Interviewer: The target is the LpdD-like chaperone-like domain-containing protein from Paenibacillus sp. CAA11.

Target sequence: MSRFEDLKLEVHQVGQDMLFLLTGGKSHIGAATTAYLTDGVVHVHTSSVPGHKEYTLTAELARKAASALGTTVTVIMGIHYDHLGMDDIEEIAWRTAELMNGYLMN

Starting antibody Fv: VH: QVQLVQSGAEVKKPGASVKVSCKASGYTYRIYNVHWVRQAPGQRLEWMGWIKKFDDKIKYSQKFQGRVTITRDTSASTAYMELSSLRSEDTAVYYCAGESVTYAALNAMDYWGQGTLVTVSS VL: DIQMTQSPSTLSASVGDRVTITCRASQSIKKFLAWYQQKPGKAPKLLIYDANFLQSGVPSRFSGSGSGTEFTLTISSLQPDDFATYYCQQSLQSTPTFGQGTKVEIK

Here is the predicted structure of the unmutated complex.
């Protein structure tokens, strides 16, 4: 059993565009990335709280979601757990990617 | 950085089993899913199955269901593939391939072992 | 299973040529397609994932495009190192399948 089983994805439509909220643990927004397409090229813009590393995850997930859906996407990540080791950080990254990809592949 | 090292080549008789190992090494253990893929001489790549790192789920190709067993020893950073009831058409190079976290590349294989030749002959 | 069909099976080209390889899926795979390069006696190498994302360390002369059922790998200016066999792979399903390969040979 993983301590990260409370990680979850919420999906909201904004017209044709999508908002994705990834949360877990003691949720506190650490980063948000908006991705959009111009002439088939994906562009991203990230806002992050200083000291938070979610900006790497939100950027990658938003880029993939925008490319797959062909729309503007915002991914927000608010994930906080105490006493994380490197393996824990990698598991969180993997589980959030699986949640997003599960939605996109369905 | 991350390398997958497989066990050496094997020669087997029809009806036998073979077990191939795949050890991950490197500074970062980024291999989260391990796939097994084979390639018979002159043939396309053929997916056999995978095992996930974090939930121990296993999936087998329908073609190999019942003959293939995939396992993992996490303490040794090693995955194994065992193929039973070998036939001559199982002669192939067997690869392990890692699906790493570039967060968005699920089901794509970005690390590959060197391959293990399994020859099945009488 | 989703069937992946590549064309052509073999392609003869010269250094500097623009090379295009096509991959067709038997049903929509959205953008979930990977391209691999394989040289004789070597393991495959991932070039492109999710149809058009270039894997780290892959030269920019490689590009991918397409969605749905039709996909293209393009090499903008063929180099000596690019003579190899190329495979597409659908990555939509947890049961991936590969195309039969396209061998790019020196003319």

Designer: Every structure and outcome here is a computational prediction, with no assay behind it.

Interviewer: Numbering is sequential along each chain, with H: for heavy, L: for light and no prefix for the target. H:L106 rests on N101, L:K30 hydrogen-bonds to the backbone of L104 and N106, and L:F32 lies against K64, L104 and M105. True or false: H:L106->S + L:K30->A + L:F32->Y weakens predicted binding.

Designer: True, by a wide margin. The candidate has no reliable placement on the target. Lost nonpolar contact and lost hydrogen bonds could both contribute, but the swaps can't be judged separately.

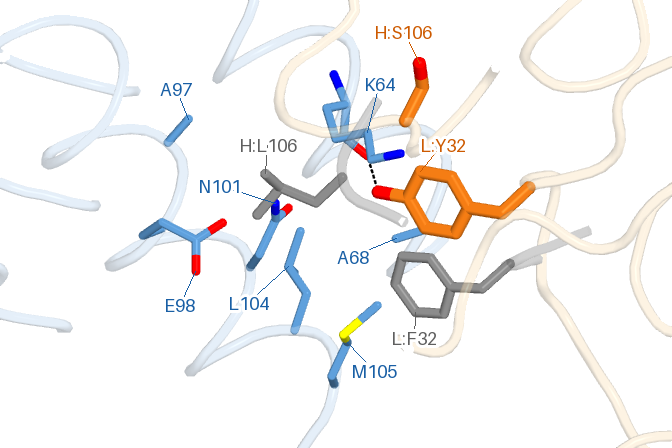
L:F32->Y and H:L106->S near K64, N101, L104 and M105, with old side chains gray, new ones orange and target residues blue. Only one of the repeated predictions is pictured each time, with dashes for its possible hydrogen bonds; the discussion ignores those that don't recur across predictions.

Interviewer: H:Y29, in CDR-H1, only grazes E90. Would H:Y29->F make the binder better?

Designer: Probably not; it looks unchanged, so the starting design remains the incumbent. The phenylalanine settles against M86 and E90 without apparent benefit, and the hydroxyl seems dispensable.

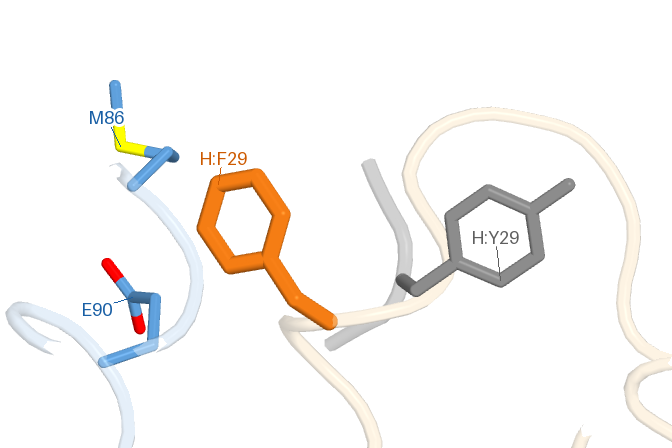
H:Y29->F beside M86 and E90.

Interviewer: L:K31, in CDR-L1, brushes S67. I'd welcome your opinion on whether L:K31->E pushes affinity up or down.

Designer: Sharply down, in the prediction, and the binding arrangement becomes uncertain. Such a light contact hardly explains that. Reversing the charge may be unfavorable against a target with many acidic residues.

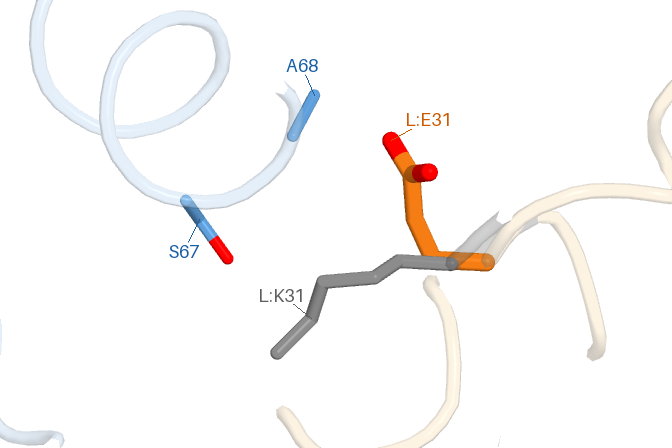
L:K31->E near S67 and A68.

Interviewer: In CDR-H3, H:Y103 touches L57, E60 and A93, and H:L106 meets N101. L:K31 skims S67. Would H:Y103->F + H:L106->F + L:K31->Y be a stronger or a weaker candidate?

Designer: Weaker, the prediction suggests, with no dependable structure for the complex. Rings might crowd the spaces that leucine and lysine occupy, though no single swap can be blamed.

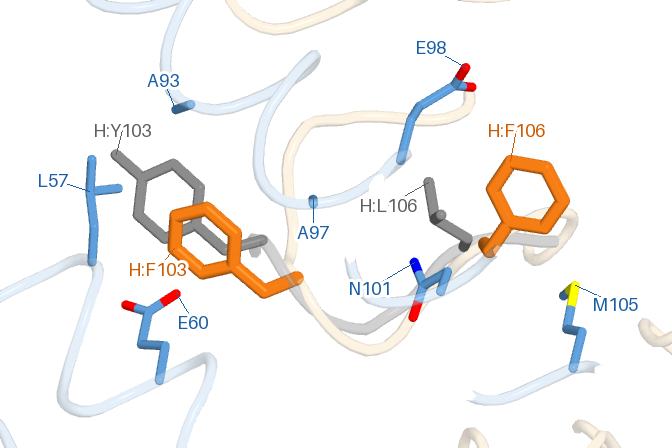
H:Y103->F and H:L106->F near L57, E60, A93 and N101.

Interviewer: Take that light contact between L:K31 and S67 again. True or false: L:K31->R makes a weaker binder.

Designer: True, it is predicted to be weaker, and its position on the target is unresolved. Arginine keeps the positive charge and costs less than glutamate, yet still falls short. I infer that lysine's slim, flexible shape matters alongside its charge.

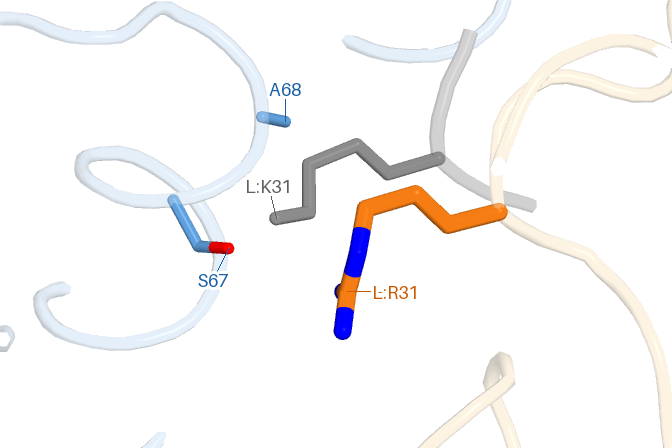
L:K31->R near S67 and A68.

Interviewer: H:F54 lies on E91 and W94, H:T102 scarcely reaches E60, and H:A104 contacts K64, also hydrogen-bonding to it through its own backbone. Would H:F54->S + H:T102->R + H:A104->Y improve the binder?

Designer: Probably not; it looks far worse, and no trustworthy arrangement emerges. The candidate removes a ring from W94 while adding bulk to CDR-H3, and either could be responsible.

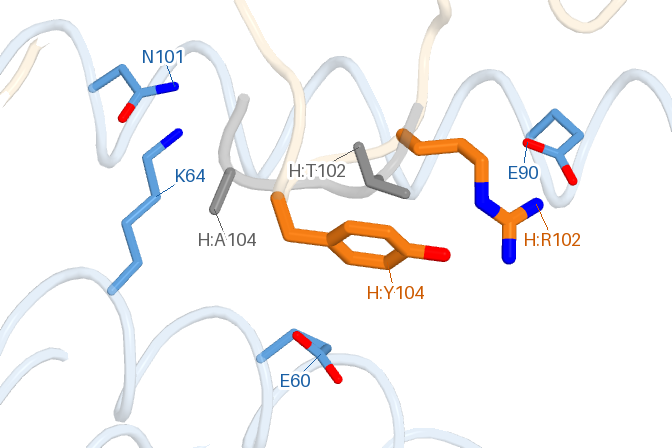
H:A104->Y and H:T102->R near E60, K64, E90 and N101.

Interviewer: H:Y103 spans L57, E60 and A93. Does H:Y103->G push affinity up or down?

Designer: Neither direction, the prediction suggests, so the incumbent stays. Glycine gives up those contacts and merely brushes K64. The ring apparently contributes little overall, a reminder that a residue can touch the target without holding on to it.

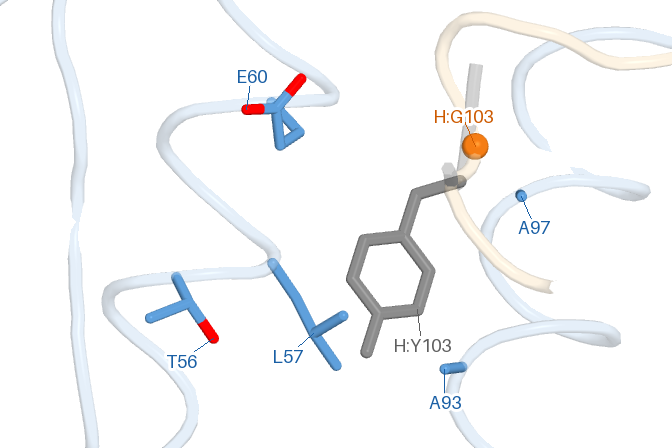
H:Y103->G near L57, E60 and A93.

Interviewer: H:F54, in CDR-H2, covers E91 and W94. Would H:F54->I be a stronger or a weaker candidate?

Designer: Weaker, as modelled. Isoleucine keeps E91 but loses W94. It is hydrophobic too, but a branched side chain probably can't match a flat ring against tryptophan.

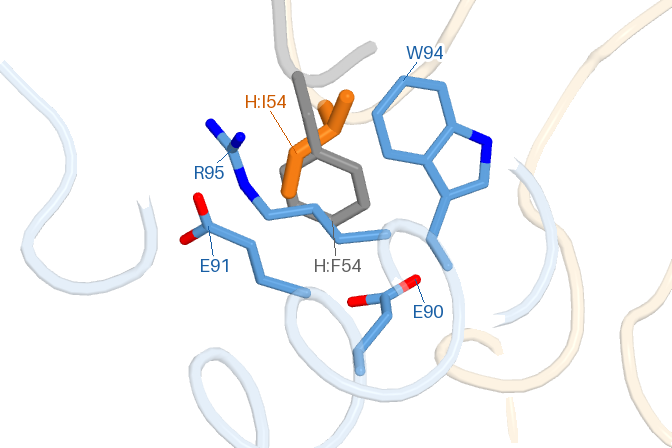
H:F54->I beside E90, E91 and W94.

Interviewer: Its neighbor H:K53 has no lasting contact with the target. True or false: H:K53->Y weakens binding.

Designer: False; predicted binding barely shifts, and lysine stays. Tyrosine finds no stable partner either, so there seems little to gain or lose here in this incumbent.

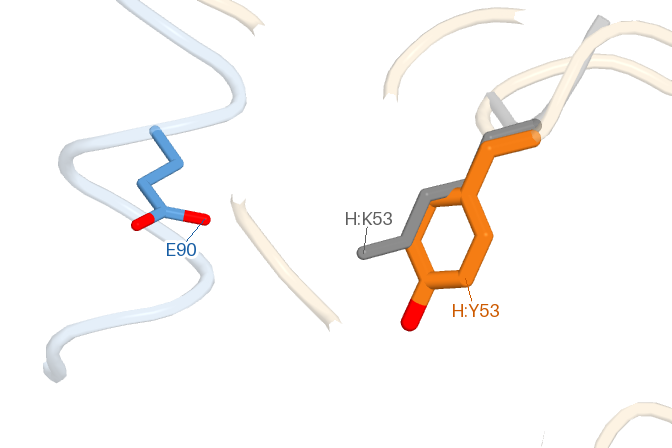
H:K53->Y near E90.

Interviewer: H:Y32 hydrogen-bonds to E90 and leans on it and W94. H:L106 meets N101, and L:F32 covers K64, L104 and M105. Would H:Y32->T + H:L106->F + L:F32->D make the binder better?

Designer: Probably not; the prediction is much worse and leaves the complex ill-defined. Putting aspartate against nonpolar L104 and M105 is a plausible cost, but the heavy-chain swaps may share the blame.

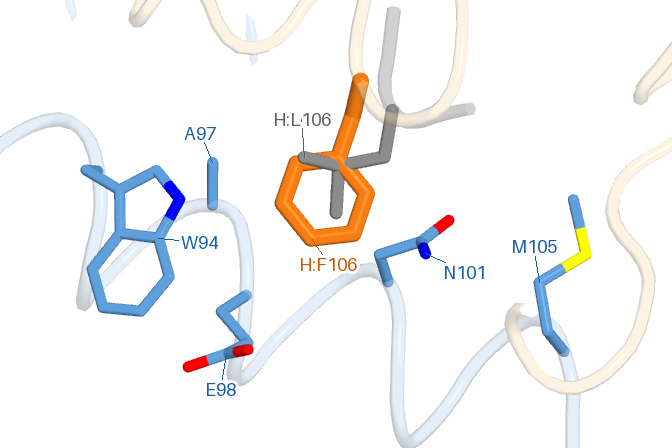
H:L106->F near A97, N101 and M105.

Interviewer: H:Y29 grazes E90, while L:L92, in CDR-L3, rests on M105. What's your opinion of H:Y29->F + L:L92->F: affinity up or down?

Designer: Up, by prediction, and this candidate becomes the incumbent. H:F29 contacts M86 and E90, and L:F92 stays on M105. Since H:Y29->F alone is neutral, L:L92->F is the likelier source of the gain. An aromatic face often suits methionine's polarizable sulfur and may cover it better than leucine does.

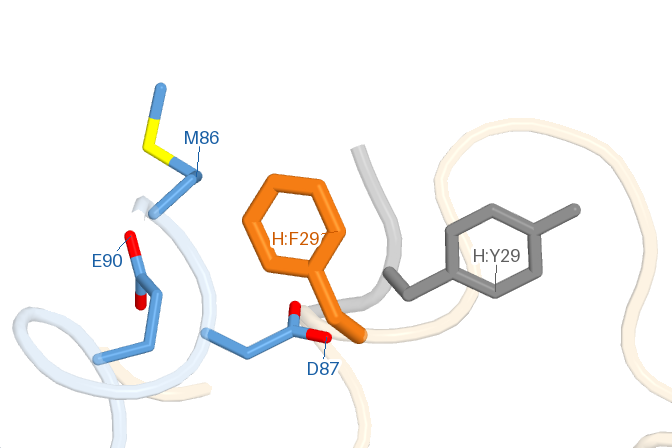
H:Y29->F beside M86, D87 and E90.

Interviewer: In this incumbent, H:F54 lies across E90, E91 and W94. Would H:F54->H be a stronger or a weaker candidate?

Designer: Much weaker, the prediction says. Histidine keeps W94 but loses both glutamates, and new contacts of H:Y103 with A93 and L:K31 with S67 don't compensate. Taken with isoleucine, this suggests the site needs a ring broad and nonpolar enough to cover both the tryptophan and the glutamates' carbon stems.

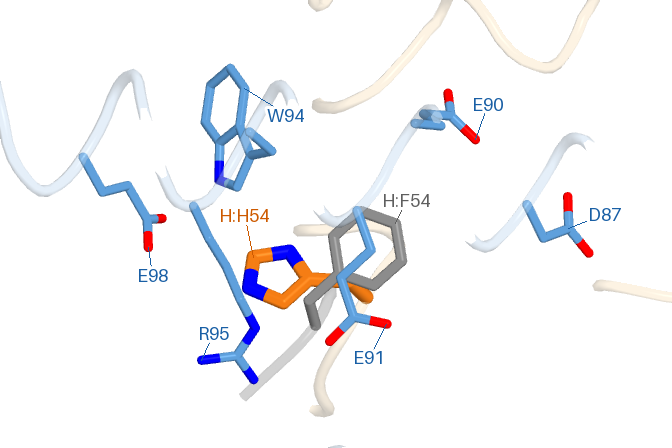
H:F54->H beside E90, E91 and W94.

Interviewer: L:N52, in CDR-L2, has only a glancing contact with S67. True or false: L:N52->V makes a weaker binder.

Designer: False, it is predicted to bind more strongly and takes over as incumbent. Valine hardly touches S67 either, so its own contacts don't explain the gain. L:K30 picks up a hydrogen bond to the N106 backbone, which hints at an indirect adjustment of the light-chain loops.

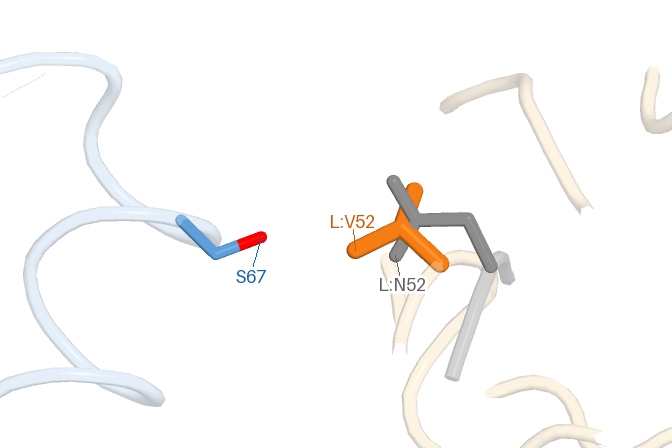
L:N52->V near S67.

Interviewer: Now H:F29 sits against E90, H:Y32 sits against W94, and H:T102 just reaches E60. Would H:F29->S + H:Y32->P + H:T102->A make the binder better?

Designer: Probably, yes; the prediction improves, and all these swaps enter the incumbent. H:S29 hydrogen-bonds to E90, H:P32 keeps the contact with W94, and H:A102 has no persistent partner. A small hydroxyl suits a carboxylate, and proline may stiffen CDR-H1 while offering tryptophan a nonpolar ring. The credit belongs to the set, as none is tested alone.

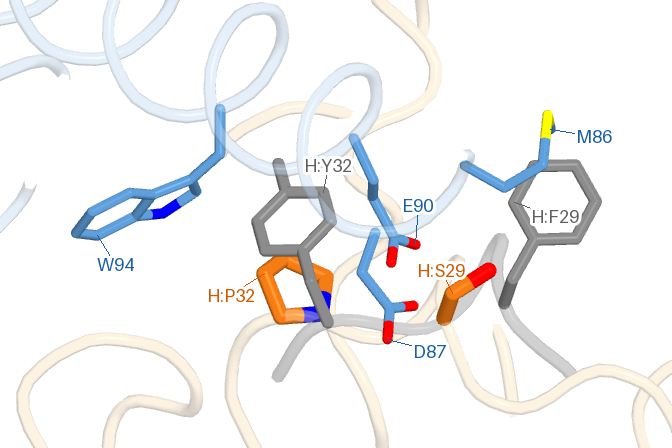
H:F29->S and H:Y32->P near M86, E90 and W94.

Interviewer: L:F53, in CDR-L2, bridges V42, R63 and S67. I'd welcome your view on whether L:F53->L moves affinity up or down.

Designer: Far down, as computed, so the incumbent stands. Leucine holds only R63. L:K31 also loses a hydrogen bond to S67, though L:K30 gains one to the M105 backbone. The ring's reach is probably needed to span the strand carrying V42 and the helix carrying R63 and S67.

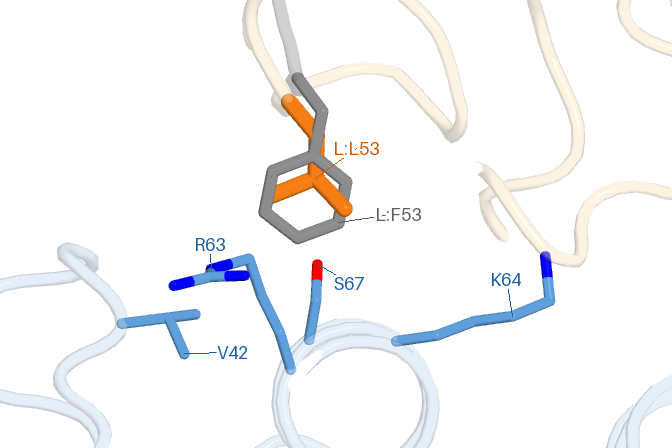
L:F53->L beside V42, R63 and S67.

Interviewer: Which design comes out best overall?

Designer: The one carrying H:Y29->S + H:Y32->P + H:T102->A + L:N52->V + L:L92->F. It is predicted to bind far better than the start, with a confidently modelled interface.

Its sequence is: VH: QVQLVQSGAEVKKPGASVKVSCKASGYTSRIPNVHWVRQAPGQRLEWMGWIKKFDDKIKYSQKFQGRVTITRDTSASTAYMELSSLRSEDTAVYYCAGESVAYAALNAMDYWGQGTLVTVSS VL: DIQMTQSPSTLSASVGDRVTITCRASQSIKKFLAWYQQKPGKAPKLLIYDAVFLQSGVPSRFSGSGSGTEFTLTISSLQPDDFATYYCQQSFQSTPTFGQGTKVEIK

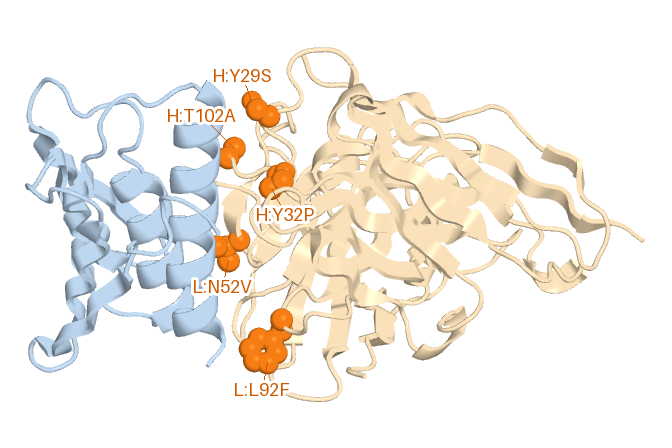
The final complex, with the target pale blue, the binder pale orange and side chains that differ from the start shown as orange spheres.

Interviewer: So what does this target want from a binder?

Designer: The predictions favor nonpolar cover for a largely helical surface, edged with hydrogen bonds and salt bridges. W94 is surrounded by H:F54, H:P32 and H:V101, with H:L106 on nearby A97 and N101. E90 takes hydrogen bonds from H:S29 and the H:R30 backbone. It also forms a salt bridge with H:K53, a contact absent when that lysine proves replaceable in the starting design.

For the light chain, they favor aromatic rings: L:F32 over L104 and M105, L:F92 on M105, and L:F53 across V42, R63 and S67. L:D50 pairs with K64, while L:K30 and L:K31 hydrogen-bond to the L104 backbone and S67, respectively. Valine is preferred to asparagine at L:52, for reasons that remain unclear.

They argue against trading H:F54 or L:F53 for smaller side chains, and against replacing L:K31, even with arginine. Candidates that alter L:F32 or H:L106 also fare poorly, although those swaps only appear in combinations. The ring of H:Y103 looks optional, whereas the phenylalanines at H:54 and L:53 have the clearest predicted case for staying.